The target was ribosomal RNA large subunit methyltransferase H from Oscillospiraceae, or possibly one domain of it.

Target sequence: MLNVQIVCIGKLKESYWRLACSEYEKRMQSFAKFSIRELSECRLPENPSPAQIKAALREEGEHILSECKNAEIVPLCIEGKEISSPDLAKWIENKAVSGVSSISFVIGSSFGLDDSVKGSGNLRLSMSPMTFPHQLARVMLCEQIYRSFQILNHGKYHK

The site was largely helical. It included the target's stretch from Ser15 to Arg27, another from Leu136 to Arg147, and loop residues such as Ser128, Met130 and Phe132. The binder was a 93-residue miniprotein that faced it with its second and fourth helices.

Starting binder: GDFSERAFDEFFEDFEGSEDFADAFFRMIRLFMYLMEAISGGNEEEAEQFLDALKQFIRDHKDEMKKDGDFYKLAKQMLKSLEEMLEELRRNR

The predicted pose of the binder on its target:
């Protein structure tokens, strides 16, 4: 069974975000070994300088890459590809057929991700050009992954 | 595997009256995703259909969403943002 995780910087603040993520973990069980791994956000001062941001992202990036060891890494970033659920499903299937046993989707802090993380995989995703609350982006990623597995299991997301 | 399932089931058993809230939240997320996909693909007619469905869903579940005031506010803010994206799609056609 494929191992799929979301590695994300920061904690969910509201109970409804945690409830939603927990439900996706439950629903995902029949398709994959699915988990969500929260890593600590580096502390930054009010109005941090570009250098301070870069250093924080680099430290976060080191923790992310350590957590994603031996996984196919898929960073979420604004320069990523907006991809349909059928296309993501096909990508996951192709990776599993090619021998990939672990896929790690990565969500950075509100400041984004270090370049080392963005360059660490063969696919970078963008959820939307819109600015969404960071915690909603996590839940939307859960739904995107879930829809992808539903498509692989005979297209249960028919309109 | 078993940790998230047991924790989730126990959590919903403790919130006996909140099963409708969890279902409403998932349905709203799906509608948001369908609407965003339609807008991104330039499918204006499909986007209008999903926008109408999202508006109706928020109206139908307003009281449930207001039990957690931040949830209703979030839904309305996201709806407004998606309406603006759809309007921009219309202007750029």
């Amino acid at each position: 069974m494929l191992n799929v995780q979301i590695v994300c910087i920061g904690k969910l603040k509201e109970s409804y975000w945690r409830l939603a993520c927990s439900e996706y973990e439950k629903r995902m069980q029949s398709f994959a070994k699915f988990s969500i791994r929260e890593l600590s956000e580096c502390r930054l001062p009010e109005n941090p300088s570009p250098a301070q941001i870069k250093a924080a992202l680099r430290e976060e990036g080191e923790h992310i890459l350590s957590e994603c060891k031996n996984a196919e890494i898929v960073p979420l970033c604004i320069e990523g590809k907006e991809i349909s659920s059928p296309d993501l499903a096909k990508w996951i299937e192709n990776k599993a057929v090619s021998g990939v046993s672990s896929i790690s989707f990565v969500i950075g802090s509100s400041f984004g991700l270090d370049d080392s993380v963005k360059g660490s995989g063969n696919l970078r995703l963008s959820m939307s050009p819109m600015t969404f609350p960071h915690q909603l982006a996590r839940v939307m990623l859960c739904e995107q992954i879930y829809r992808s597995f539903q498509i692989l299991n005979h297209g249960k997301y028919h309109k | 595997g078993d940790f998230s399932e047991r924790a989730f089931d126990e959590f919903f058993e403790d919130f006996e009256g909140s099963e409708d809230f969890a279902d409403a939240f998932f349905r709203m997320i799906r509608l948001f995703m369908y609407l965003m996909e339609a807008i991104s693909g330039g499918n204006e007619e499909e986007a209008e259909q999903f926008l109408d469905a999202l508006k109706q869903f928020i109206r139908d579940h307003k009281d449930e969403m207001k039990k957690d005031g931040d949830f209703y506010k979030l839904a309305k803010q996201m709806l407004k943002s998606l309406e603006e994206m759809l309007e921009e799609l219309r202007r750029n056609r």

All structures and binding outcomes here came from computation, and none was measured. Each step altered the current lead, the best binder so far, and was judged against it.

The first step put serine in place of Asp9 and methionine in place of Phe25. Afterward, the binder was predicted to hold the target more tightly. Position 9 made no lasting contact in either form. In helix 2, Phe25 had rested on the target's Tyr16, Trp17, Ala20 and Val139, whereas the flexible methionine lay against Leu19 and Ala20. As the pose shifted, the binder's Asp23 gained a salt bridge to target Arg27, its Phe26 reached Tyr146, and its Glu37 hydrogen-bonded to Gln144. This reseating may explain the gain, and both substitutions were kept.

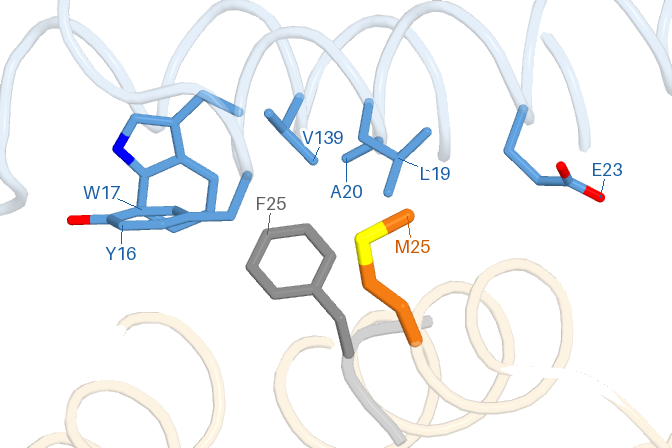
Methionine (orange) in place of Phe25 (gray), with target residues in blue, including Tyr16, Trp17, Leu19 and Ala20. Only one of the repeated predictions is pictured each time, with dashes for its possible hydrogen bonds; the description keeps to bonds found in a majority of the models.

Tyrosine in place of both Ile29 and Ser40, with leucine in place of Arg30, rendered the binder far less sticky in the model. No reliable pose emerged. In the current lead, Ile29 lay against target Val139, Arg30 formed a salt bridge with target Glu143, and Ser40 hydrogen-bonded to target Ser128. Leucine could not keep that charge pair, and the rings may have crowded the interface.

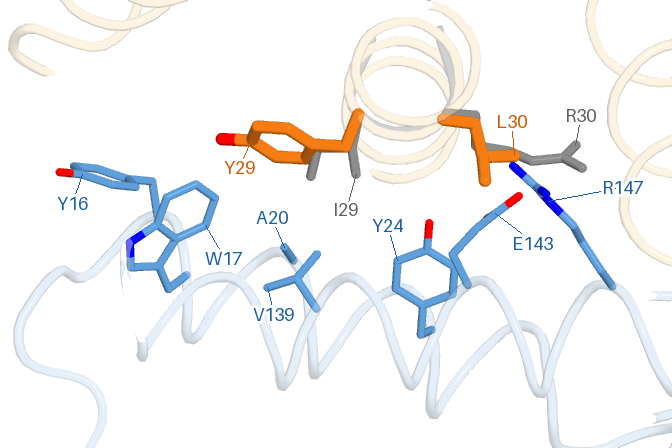
Tyrosine in place of Ile29 and leucine in place of Arg30, overlaid on the earlier pose near target Val139, Glu143 and Arg147.

With valine in place of Ile29 and glutamine in place of Glu37, predicted engagement of the target waned. The pose was again uncertain. Valine offered less surface to target Val139, and neutral glutamine could not reproduce Glu37's salt bridge with target Arg147. Either loss might have mattered.

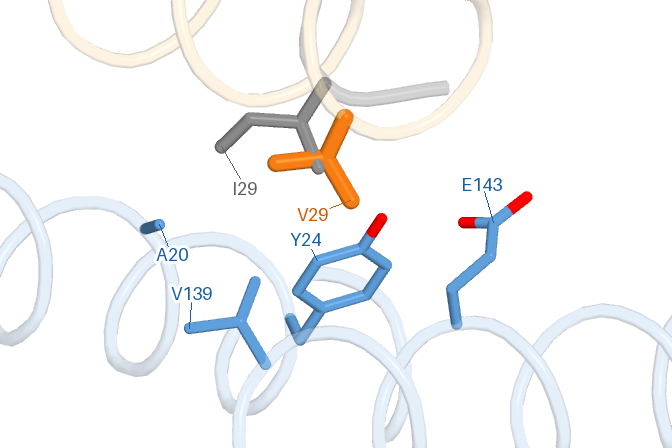
Valine in place of Ile29, near target Ala20, Tyr24, Val139 and Glu143.

Modeling suggested that methionine in place of Phe26, with leucine in place of Arg30, loosened binding. The variant could not be placed with confidence. Phe26 had nestled among the target's Glu23, Tyr24, Arg27 and Tyr146, so the pair gave up a well-surrounded ring as well as the salt bridge to Glu143.

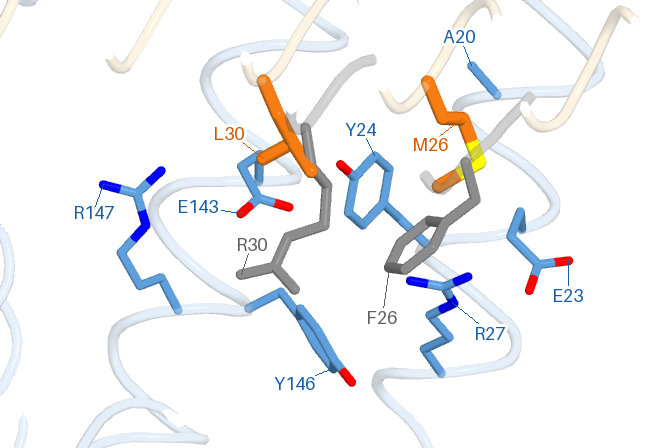
Methionine in place of Phe26 and leucine in place of Arg30, near target Tyr24, Arg27, Glu143 and Tyr146.

With tyrosine in place of both Ala22 and Phe26, the binder was expected to bind much less tightly. Ala22 had only grazed target Glu23. A large ring there, or an added hydroxyl at position 26, may have lacked room, although no trustworthy pose was available to show it.

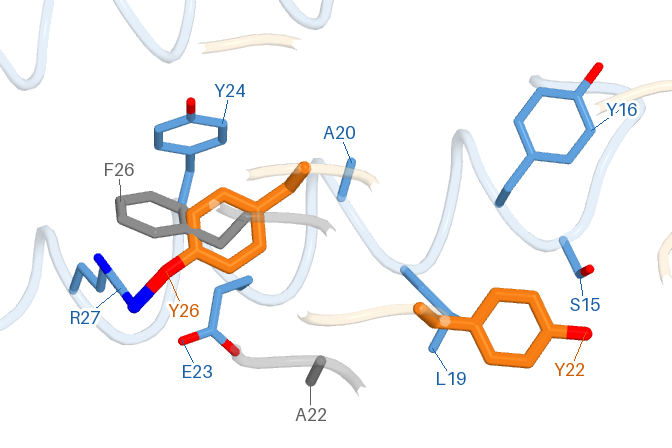
Tyrosines in place of Ala22 and Phe26, near target Leu19, Glu23, Tyr24 and Arg27.

For threonine in place of Ser40, the model expected binding to hold about steady. Serine's hydrogen bond to target Ser128 gave way to a glancing touch, which suggested that the bond contributed little. The current lead stayed unchanged.

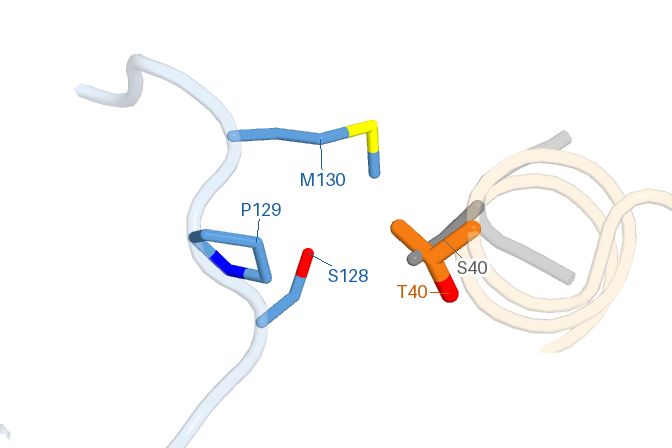
Threonine in place of Ser40, beside target Ser128, Pro129 and Met130.

After alanine went in place of Ser40, glutamine in place of Phe71 and methionine in place of Leu74, the binder was predicted to hold on far more tightly. Alanine traded the hydrogen bond for nonpolar contact with target Met130. In helix 4, Phe71 had leaned on target Tyr16, while glutamine just brushed Leu19. Leu74 had touched the target's Tyr16 and Trp17, while methionine spanned Tyr16 and Ala20.

The pose moved, bringing the binder's Phe32 onto target Trp17, its Met33 onto Val139 and its Gln77 into a hydrogen bond with Tyr16, while its Met25 lost touch with Ala20. Removing the ring at position 71 may have let the helices settle differently, but no substitution could be credited alone. All three entered the current lead.

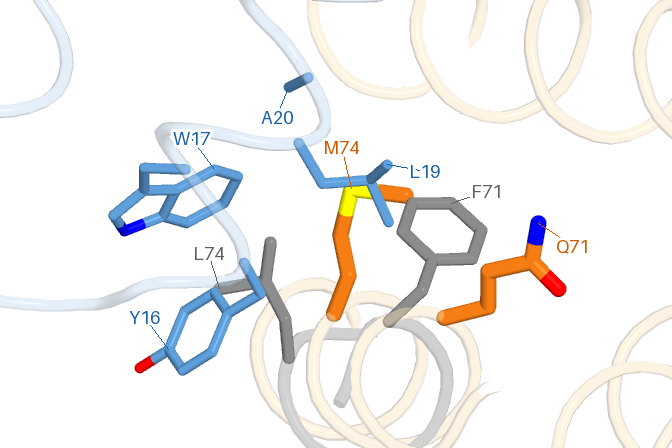
Methionine in place of Leu74 and glutamine in place of Phe71, with the old binder overlaid on the new pose, near target Tyr16, Trp17, Leu19 and Ala20.

Isoleucine in place of Glu13 and valine in place of Ile39 made the modeled binder less sticky. Position 13, in a loop, had no stable target contact either way, and the shorter valine lost a faint touch with target Met130. The effect may have been indirect: the pose shifted, parting the binder's Met74 from target Ala20 and breaking its Gln77 hydrogen bond to Tyr16.

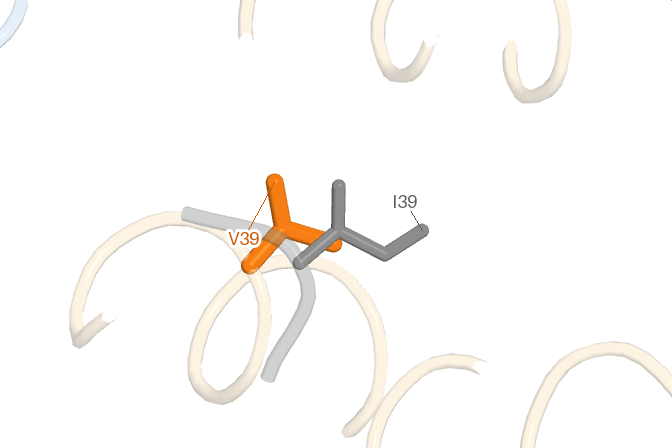
Valine in place of Ile39, with no target residue near enough to draw.

With leucine in place of Met25, phenylalanine in place of Met33 and valine in place of Glu44, computed engagement waned sharply. Leucine picked up target Leu19, and position 44 stayed clear of the target. Met33 had fitted against the target's Val139, Met140 and Glu143, but the ring missed Glu143. The binder shifted, and its Phe32 left target Trp17. A rigid ring may have suited this spot less well than a pliable chain.

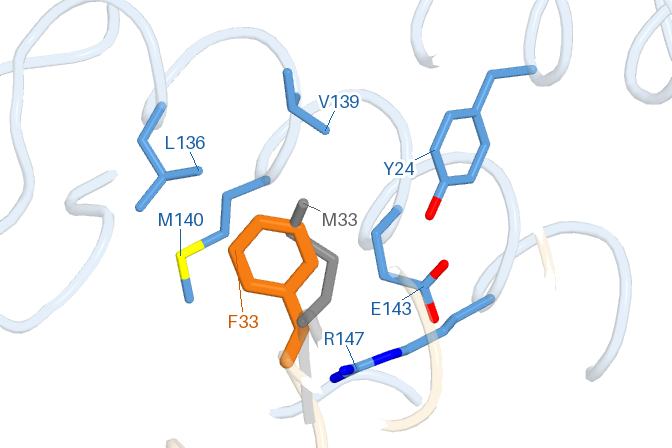
Phenylalanine in place of Met33, near target Val139, Met140 and Glu143.

The modeled complex suggested that isoleucine in place of Phe26, with phenylalanine in place of Met33, greatly loosened binding. Isoleucine kept the target's Glu23, Tyr24 and Arg27 but fell short of Tyr146. Phe33 met target Gln144 and lost Val139. In the shifted pose, the binder's Arg30 also left target Tyr146, and its Phe32 again left Trp17.

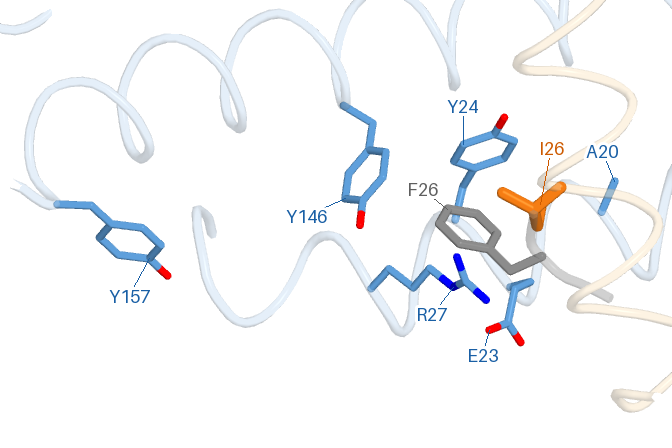
Isoleucine in place of Phe26, near target Glu23, Tyr24, Arg27 and Tyr146.

With valine in place of Phe26, asparagine in place of Met33 and tyrosine in place of Met74, the binder was expected to bind far less tightly. Valine likewise missed target Tyr146. Asparagine hydrogen-bonded to target Gln144 but gave up Val139 and Met140, and Tyr74 lay on target Pro133 instead of Tyr16 and Ala20. The new polar bond apparently could not offset the lost nonpolar packing.

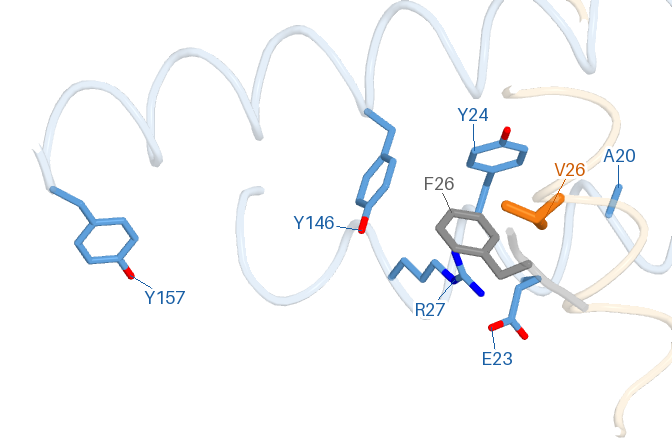
Valine in place of Phe26, near target Glu23, Tyr24, Arg27 and Tyr146.

For leucine in place of both Phe26 and Tyr34, with phenylalanine in place of Ile39, the model expected binding to fall steeply. The binder took a different pose. Leu26 also failed to reach target Tyr146. Leu34 still touched target Arg147 but had no hydroxyl to keep tyrosine's hydrogen bond, and Phe39 found no steady partner.

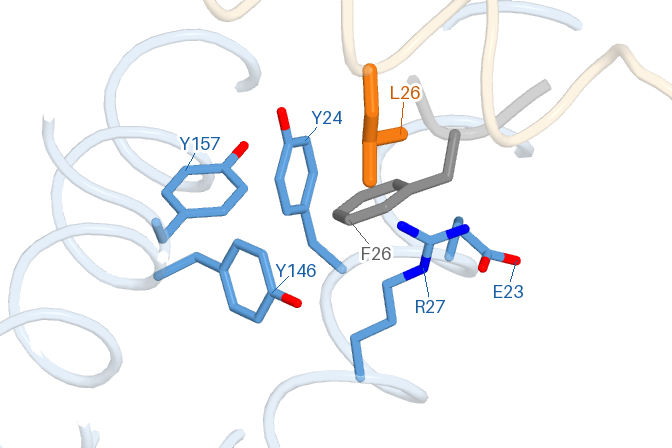
Leucine in place of Phe26, near target Glu23, Tyr24, Arg27 and Tyr146.

After tyrosine went in place of Phe3, the binder was predicted to grip the target more tightly. Neither side chain at this loop position made lasting contact with the target, so the contacts did not explain the gain. The substitution was carried forward.

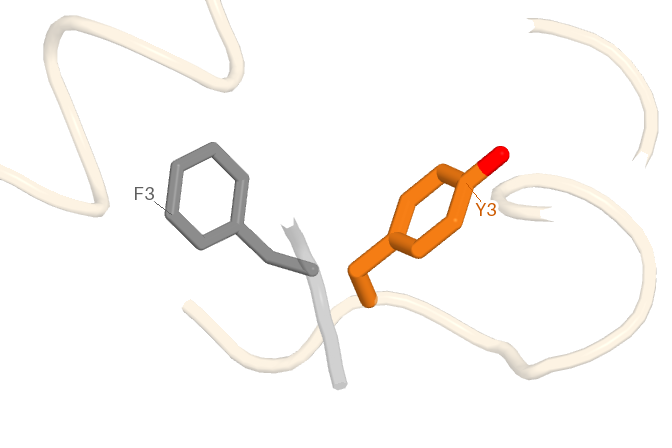
Tyrosine in place of Phe3, with no target residue near enough to draw.

Lysine in place of Ala40, with phenylalanine in place of both Gly41 and Gln71, rendered the modeled binder much less sticky. Lysine lost alanine's contact with target Met130 and only skimmed Glu82, Met127 and Ser128. Phe41 lay against the target's Glu82, Ile83 and Ser84, and Phe71 returned to target Tyr16. The pose was different, perhaps because the added bulk displaced helix 2.

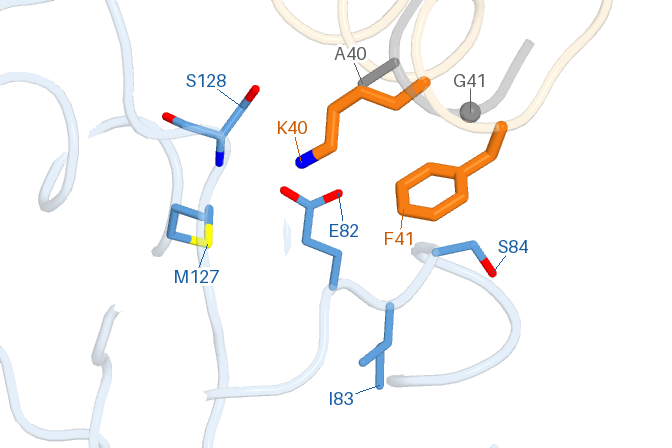
Lysine in place of Ala40 and phenylalanine in place of Gly41, with the old binder overlaid on the new pose, near target Glu82, Ile83, Ser84, Met127 and Ser128.

With phenylalanine in place of Met33, histidine in place of Tyr34 and lysine in place of Asp70, predicted engagement waned greatly. No dependable pose was found. Besides Met33's packing, the substitutions put at risk Tyr34's contact with target Arg147 and Asp70's hydrogen bond to target Ser15.

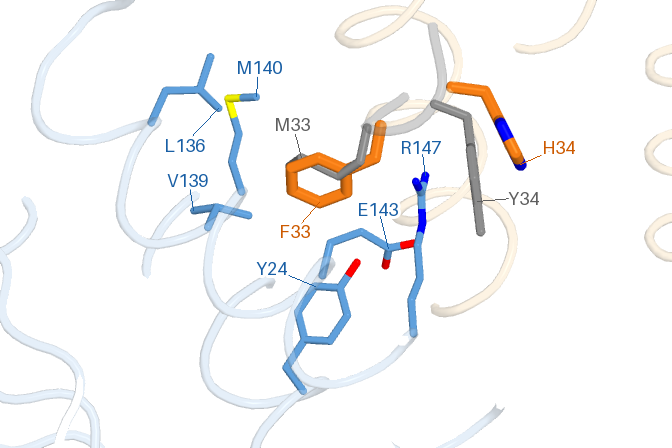
Phenylalanine in place of Met33 and histidine in place of Tyr34, near target Val139, Met140, Glu143 and Arg147.

The best design overall carried Tyr3, Ser9, Met25, Ala40, Gln71 and Met74. Its interface was modeled with confidence, and it was predicted to bind far better than the starting binder.

Final binder: GDYSERAFSEFFEDFEGSEDFADAMFRMIRLFMYLMEAIAGGNEEEAEQFLDALKQFIRDHKDEMKKDGDQYKMAKQMLKSLEEMLEELRRNR

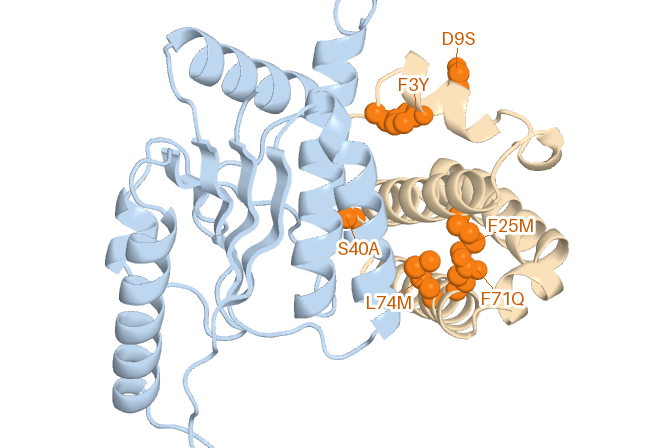
The final complex, with the target pale blue, the binder pale orange and side chains differing from the start as orange spheres.

The predictions favored an interface carried by the binder's second helix, though most substitutions came in groups, leaving individual preferences as inferences. Position 26 was best served by phenylalanine, reaching target Tyr24 and Tyr146, and position 33 by flexible, nonpolar methionine against target Val139 and Met140. The binder's Ile29, Phe32 and Met36 extended this packing. Its Asp23, Arg30 and Glu37 supplied opposite charges to the target's Arg27, Glu143 and Arg147, respectively, with its Tyr34 also resting on Arg147. A small residue suited position 40, beside target Met130. On helix 4, the favored combination was Gln71 and Met74, along the target's Tyr16, Leu19 and Ala20.

The predictions argued against replacing Phe26 or Met33, removing the charge at position 30 or 37, and adding bulk at positions 22, 29, 40 or 41.